User: A cysteine sits amid isoleucines on an exposed strand of holo-[acyl-carrier-protein] synthase from a Bacillota bacterium. How does this minibinder meet it?

Target: MKIGCDIVDLRRLQLDNDVFVRGVLSQKEREIFVLRNDKRSFLGGRFAAKEAFLKALGSGLSGARMNEIEISYLEGGQPILIYQRKEYQVSISHDGDYAIAIVII

Starting binder: DDDYANSRSLTLEVTEDRIELTAAKRDEDGDEEEVYVMSVPKSDITDEDAFIDAAAKKASKIFGIPESILRIALKLMLKAAR

Model: The binder's first strand pairs with the target strand carrying Cys5, while its second helix covers the neighboring sheet. All structures and binding outcomes here are computed, not measured. Swaps are in the binder, and the partners named for them belong to the target.

User: What does Arg8Tyr/Leu10Arg/Glu13Gln/Ala73Gly do? Arg8 hydrogen-bonds to Lys55, Leu10 pairs with Cys5, Glu13 grazes Lys2 and Ala73 rests on Ile7.

Model: It is predicted to weaken binding greatly. The binder shifts: Tyr8 meets Phe47, Arg10 pairs with Ile7, and binder Leu12 loses Ile3. Burying arginine may be costly enough to push the strand out of register.

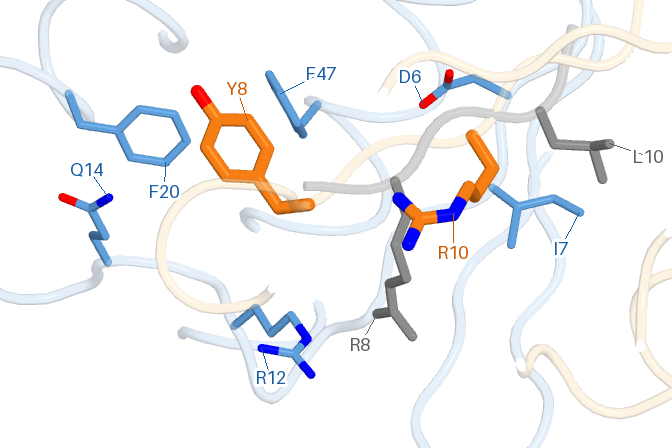
Arg8Tyr/Leu10Arg near Ile7 and Phe47, with the old binder overlaid on the new pose, old side chains gray, new ones orange and target residues blue. Throughout, dashed lines are the polar contacts of just the one model drawn; the description keeps to bonds found in a majority of the models.

User: And Asp1His/Thr11Trp/Ile65Leu? Asp1 is free, strand residue Thr11 touches Lys2, and loop residue Ile65 contacts Ile7 and Tyr98.

Model: Predicted binding weakens. Leu65 keeps both partners, but Trp11 only brushes Ile3 and Gly4, so its bulky ring may fit poorly.

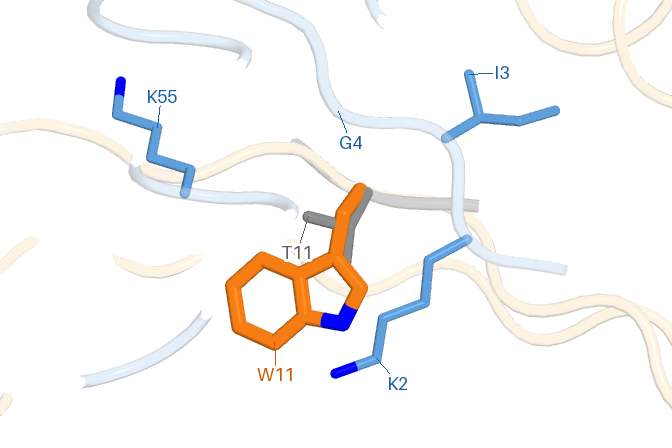
Thr11Trp beside Lys2, Ile3 and Gly4.

User: What about Asp2Glu/Arg8Lys/Ala73Gln/Met77Leu? Asp2 has no partner, Arg8 meets Lys55, and on the helix Ala73 touches Ile7 while Met77 covers Ile3 and Cys5.

Model: This variant is predicted to weaken binding. Glu2 gains a salt bridge to Arg12, Lys8 pairs with Ile7, and Leu77 retains its partners. Gln73 hydrogen-bonds to the Cys5 backbone, but may crowd a greasy spot.

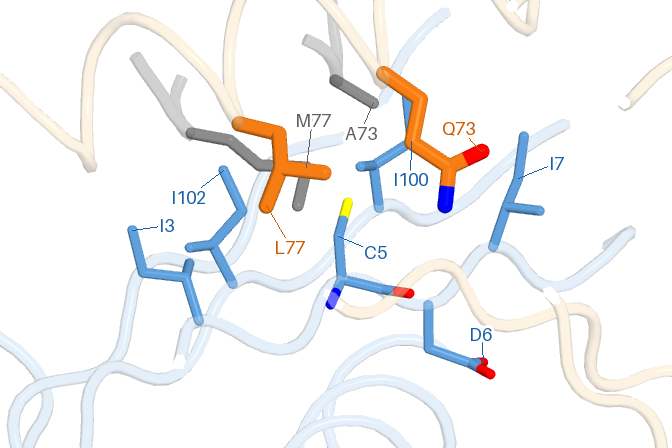
Ala73Gln/Met77Leu against Ile3, Cys5 and Ile7.

User: Asp2Glu/Tyr4Gln/Arg8Ala changes free Asp2, Arg8 beside Lys55, and loop residue Tyr4, which lies against Phe20, Phe47 and Met66. What happens?

Model: Predicted binding holds steady. Gln4 abandons that hydrophobic patch, while Ala8 pairs with Ile7. New hydrogen bonds from binder Ser7 and Ser9 may compensate.

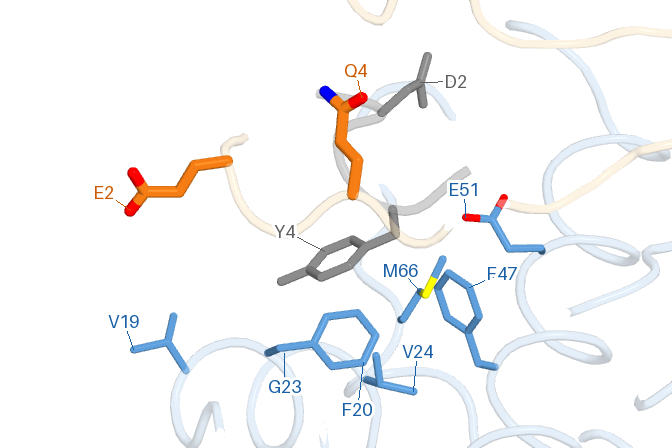
Tyr4Gln/Asp2Glu near Phe20, Phe47 and Met66.

User: How does Ile69Gln/Ile72Ala/Ala73Gly fare? Both isoleucines cover Asp95 and Ile100, Ile69 also reaches Ile7 and Tyr98, and Ala73 touches Ile7.

Model: It is predicted to weaken binding sharply. Gln69 hydrogen-bonds to the Asp95 backbone but loses Ile7, Ala72 loses its partners, and Gly73 barely reaches the target. The helix probably sheds too much nonpolar surface.

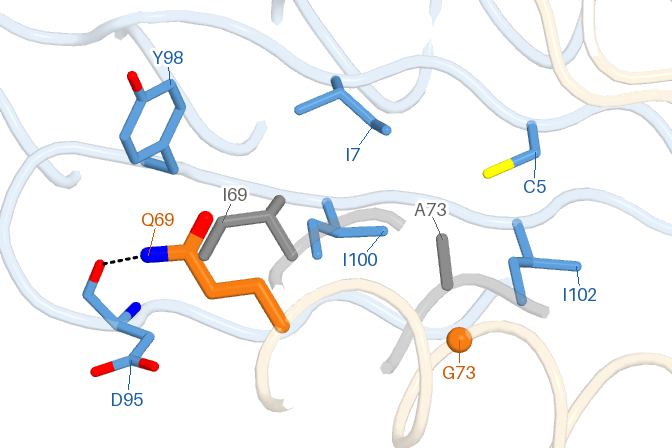
Ile69Gln/Ala73Gly facing Ile7, Asp95, Tyr98 and Ile100.

User: And Leu10Pro/Ala73Glu/Ala81Gly? Leu10 pairs with Cys5, Ala73 sits on Ile7, and Ala81 skims Met1 and Ile3.

Model: Predicted binding weakens drastically, and no reliable placement emerges. Proline lacks the backbone NH used in strand pairing, and glutamate would bury a charge; either could be responsible.

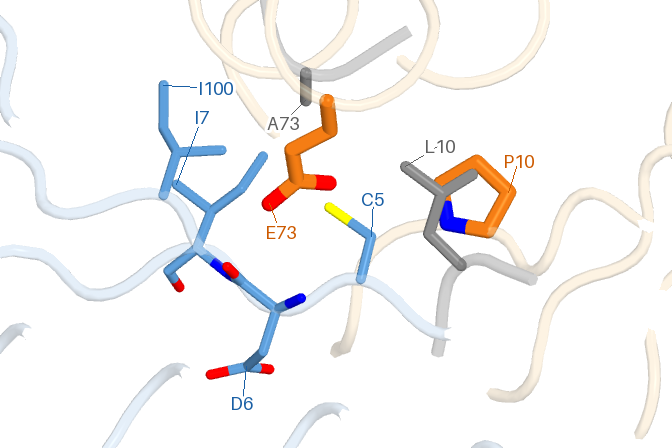
Ala73Glu/Leu10Pro near Cys5 and Ile7, with the variant overlaid on the earlier pose.

User: What about Leu76Asn alone? This helix leucine leans on Ile102.

Model: The swap is predicted to leave binding essentially unchanged. Asn76 hydrogen-bonds to Ser93, perhaps offsetting the lost packing.

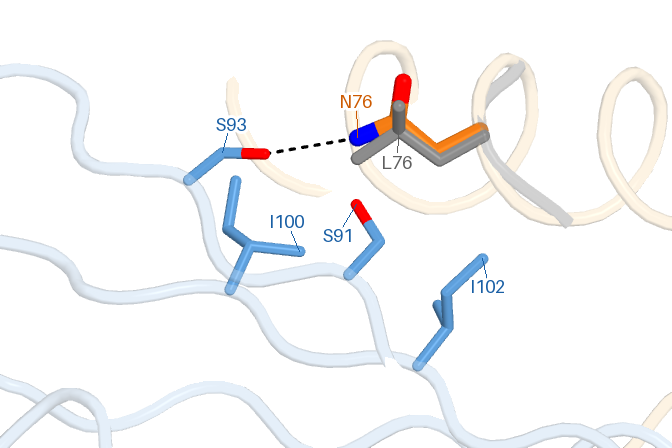
Leu76Asn near Ser93 and Ile102.

User: Consider Leu10Phe/Leu12Ile/Ile65Leu. Leu10 and Leu12 pair with and lie against Cys5 and Ile3, respectively; Ile65 touches Ile7 and Tyr98.

Model: Weaker binding is predicted. Backbone pairing survives and Phe10 reaches Ile7, but Ile12 stops packing against Ile3 and binder Leu70 loses Ile7. Shape seems to matter here alongside hydrophobicity.

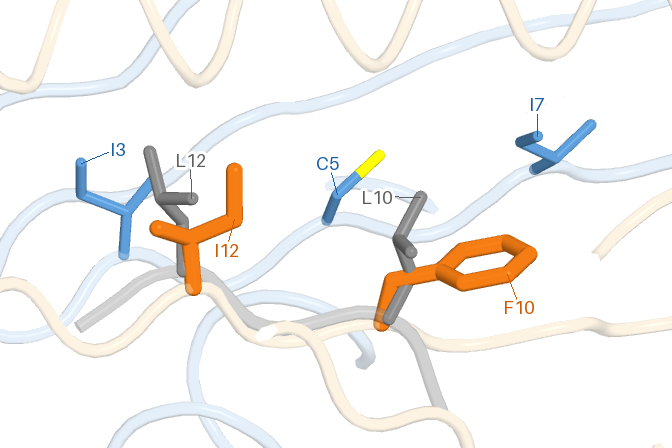
Leu10Phe/Leu12Ile along Ile3, Cys5 and Ile7.

User: What does Thr11Val do to the strand position touching Lys2?

Model: It is predicted to strengthen binding, and this variant becomes the working design. Val11 settles against Lys55, and binder Asp3 gains Gln14, Asn17 and Phe20. Valine keeps threonine's strand-friendly branching, and its extra methyl probably suits lysine's hydrocarbon stem.

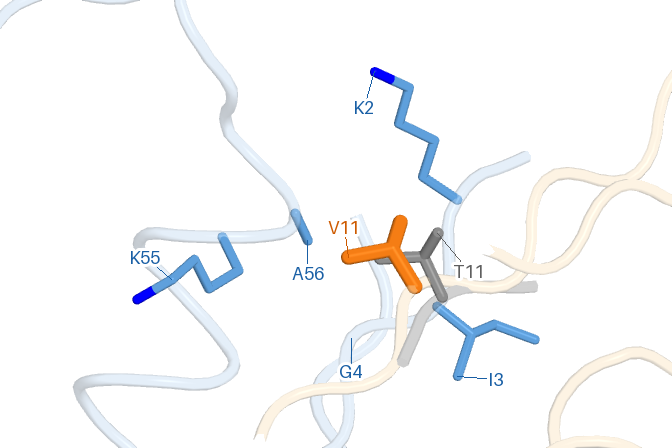
Thr11Val between Lys2 and Lys55.

User: From there, what about Asp3Arg/Glu13Lys/Val14Phe/Arg26Glu? Asp3 has those new partners, Glu13 touches Lys2, Val14 pairs with Met1, and second-strand Arg26 salt-bridges Glu51 near Lys55.

Model: The combination is predicted to weaken binding. Phe14 adds packing on Met1 and Ile3, and Lys13 still touches Lys2, but Arg3 only grazes the target and Glu26 disengages. The lost polar contacts may outweigh the gain.

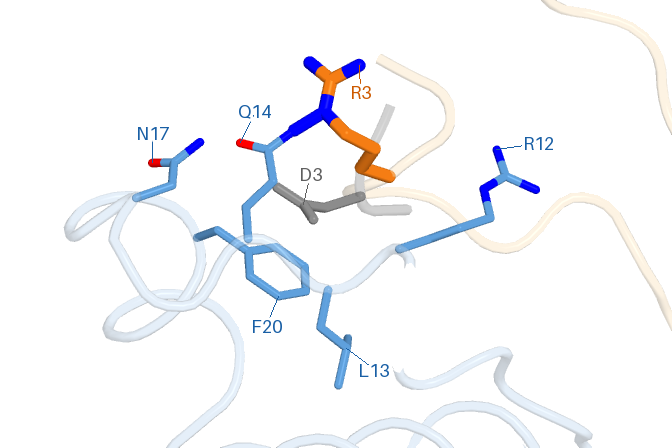
Asp3Arg near Arg12, Gln14, Asn17 and Phe20.

User: And Asn6Pro/Ser68Lys/Leu76Met? Loop residue Asn6 contacts Asp9 and Arg12; on the helix, Ser68 is free and Leu76 meets Ile102.

Model: Predicted binding strengthens, making this the working design. Pro6 only brushes Phe47, Lys68 salt-bridges Asp95, and flexible Met76 spreads across Ser91, Ser93, Ile100 and Ile102. Either helix swap could help, though neither is isolated.

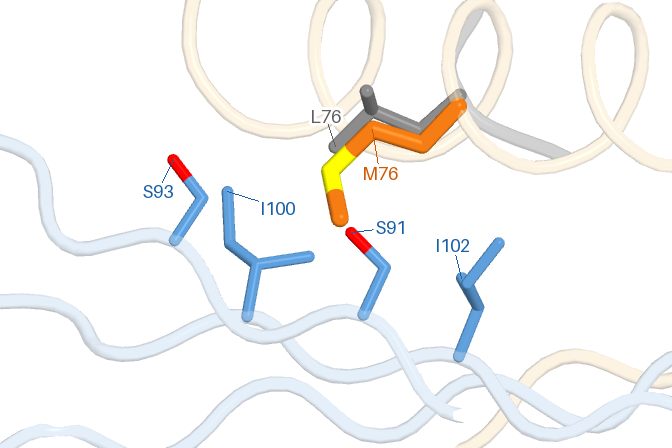
Leu76Met over Ser91, Ser93, Ile100 and Ile102.

User: How about Asp2Glu/Ala24Met/Leu70Met/Ala73Gly? Asp2 skims Val19, Ala24 touches Lys55, and Leu70 and Ala73 share Ile7.

Model: Little change in binding is predicted. Both methionines keep the old partners, while Gly73 loses Ile7 and binder Ser9 and Glu32 engage Lys55. Glycine at 73 thus appears tolerable in this setting.

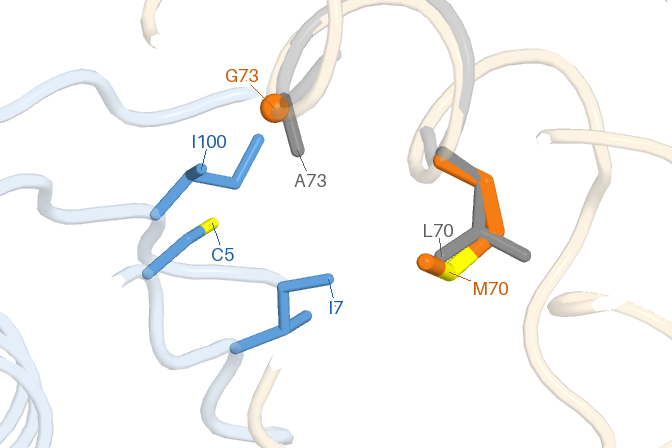
Ala73Gly/Leu70Met near Cys5, Ile7 and Ile100.

User: What follows from Arg8Leu/Val14Tyr/Ile65Ser/Ala81Lys? Arg8 now pairs with Ile7, Val14 pairs with Met1, Ile65 covers Ile7 and Tyr98, and Ala81 grazes Met1.

Model: The swaps are predicted to weaken binding. Pairing persists, and Tyr14 and Lys81 press against Met1, but Ser65 loses both partners. Uncovering that hydrophobic patch is a plausible cost.

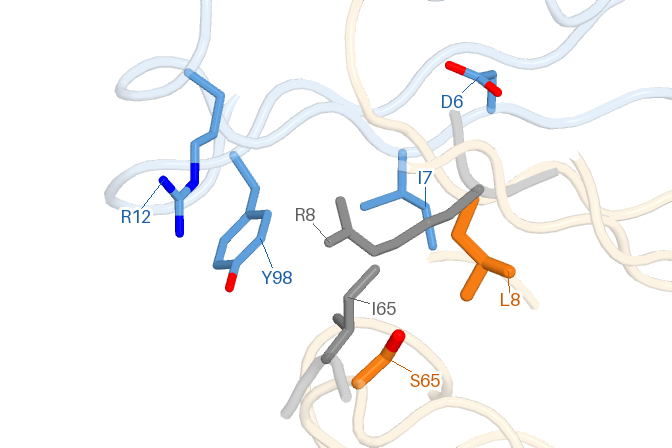
Arg8Leu/Ile65Ser near Ile7 and Tyr98.

User: And Ala5Asp/Ser7Lys/Arg8Leu? Loop residue Ala5 touches Phe20 and Phe47, Ser7 meets Glu51, and Arg8 pairs with Ile7.

Model: Predicted binding weakens markedly. Asp5 trades the aromatic rings for a salt bridge to Arg12, Lys7 lands near that same positive charge, and Leu8 loses its pairing. Repulsion and lost packing may together loosen this end of the strand.

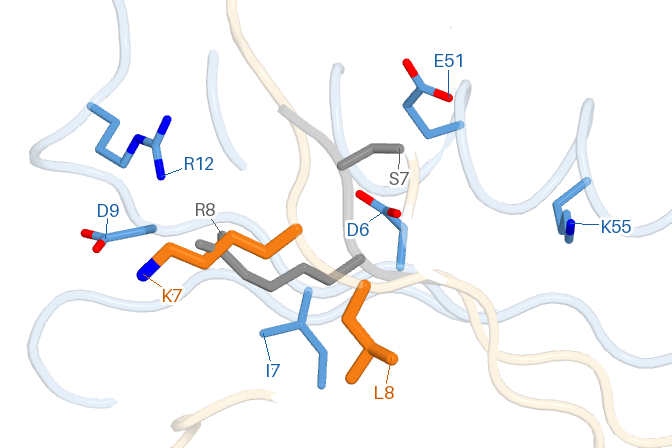
Ser7Lys/Arg8Leu near Ile7, Arg12 and Glu51.

User: What does Ile65Leu do by itself, against Ile7 and Tyr98?

Model: Binding is predicted to stay about level. Leucine keeps both contacts, suggesting that the earlier losses involving this swap owe more to its companions.

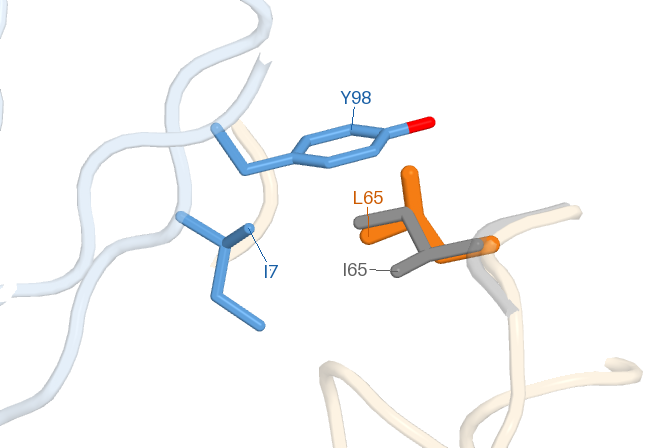
Ile65Leu beside Ile7 and Tyr98.

User: And Arg8Asn, where the backbone pairs with Ile7?

Model: It makes no clear difference to predicted binding. Asn8 keeps the pairing, which needs no particular contribution from arginine's charge.

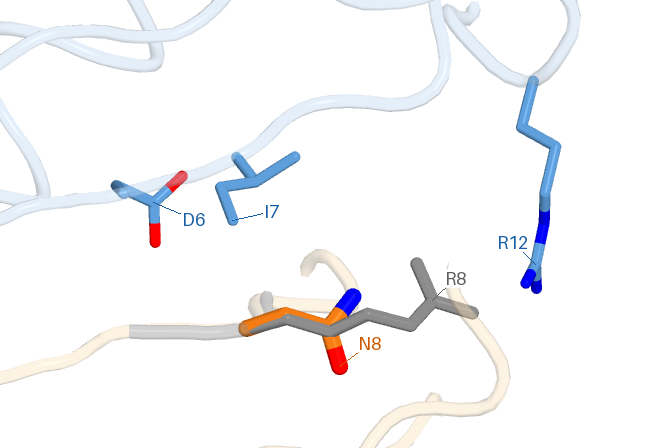
Arg8Asn near Asp6, Ile7 and Arg12.

User: What about Ala81Val, at the helix tip skimming Met1 and Ile3?

Model: Predicted binding is much the same. Valine also barely reaches them, probably because it sits too far out.

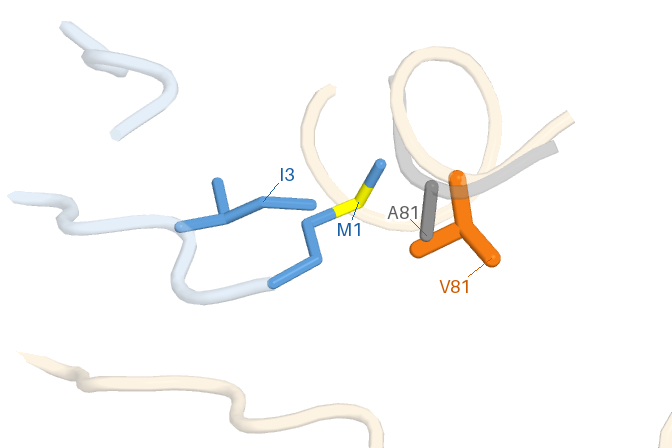
Ala81Val near Met1 and Ile3.

User: How does Asp3Phe/Ala5Met/Tyr36Leu/Phe63Leu fare? Asp3 now just grazes Phe20, Ala5 touches Phe20 and Phe47, and Tyr36 and Phe63 have no steady target contact.

Model: It is predicted to strengthen binding and becomes the working design. Phe3 lies against Phe20, while Met5 reaches Arg12, Leu13, Phe20 and Phe47. Fuller coverage of this greasy patch is the likely reason, though the two leucines could contribute indirectly.

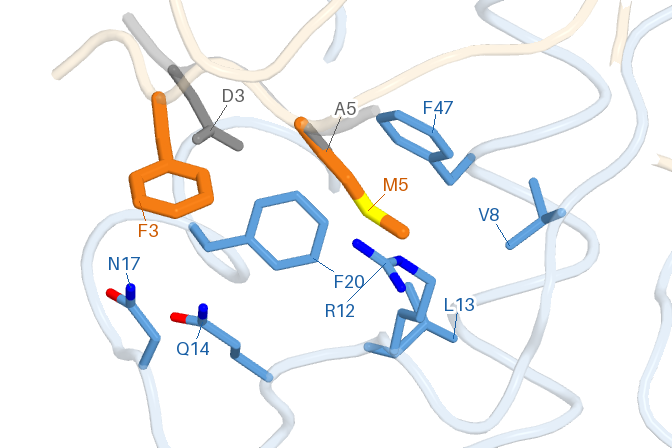
Ala5Met/Asp3Phe among Arg12, Leu13, Phe20 and Phe47.

User: And Arg8Tyr/Val11Gln/Glu13Lys? Arg8 pairs with Ile7, Val11 rests on Lys55, and Glu13 touches Lys2.

Model: This is predicted to weaken binding. Tyr8 stays paired, Gln11 touches Lys2 and hydrogen-bonds to the Lys55 backbone, and Lys13 leaves Lys2. Losing valine's packing or adding positive charge near a lysine could explain it.

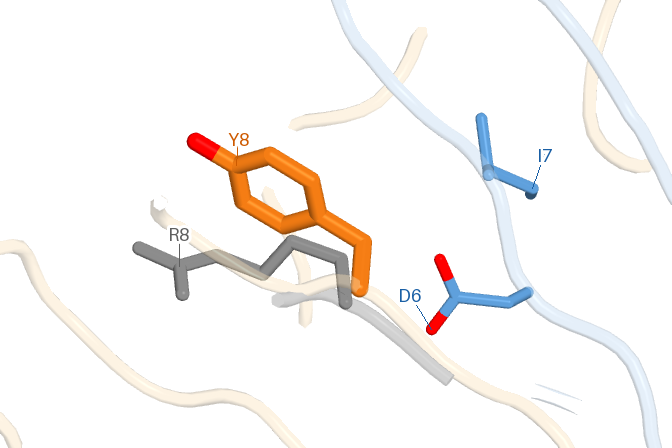
Arg8Tyr beside Asp6 and Ile7.

User: Which design comes out best?

Model: The one carrying Asp3Phe/Ala5Met/Asn6Pro/Thr11Val/Tyr36Leu/Phe63Leu/Ser68Lys/Leu76Met. It has a confidently modelled interface and is predicted to bind far more strongly than the start.

Final binder: DDFYMPSRSLVLEVTEDRIELTAAKRDEDGDEEEVLVMSVPKSDITDEDAFIDAAAKKASKILGIPEKILRIALKMMLKAAR

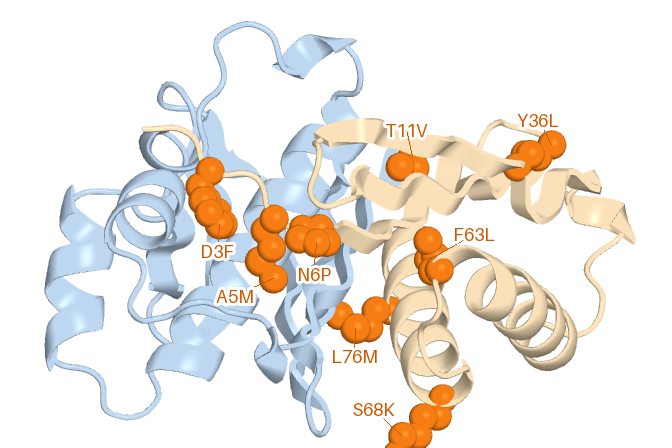
The final complex, with the target pale blue, the binder pale orange and side chains changed from the start as orange spheres.

User: So what does this target want from a binder?

Model: The predictions favor an unbroken strand, with binder positions 8, 10, 12 and 14 pairing with target Ile7, Cys5, Ile3 and Met1. They favor keeping leucine at 10 and 12, and placing valine at 11 against Lys55.

On the helix side, they favor nonpolar residues at 65, 69, 72 and 77 over the target's isoleucines and Tyr98, and a small residue at 73. Position 76 accepts methionine or asparagine, and 81 alanine or valine. Large hydrophobic residues at 3 and 5 appear to suit the Phe20 and Phe47 patch, with salt bridges at the rim, such as binder Arg26 to target Glu51.

They disfavor proline or charge at 10, tryptophan at 11, long polar residues at 73, lysine near the target's Arg12 or Lys2, and stripping the helix of its hydrophobic face. These warnings come from combined swaps, so each individual cause remains an inference.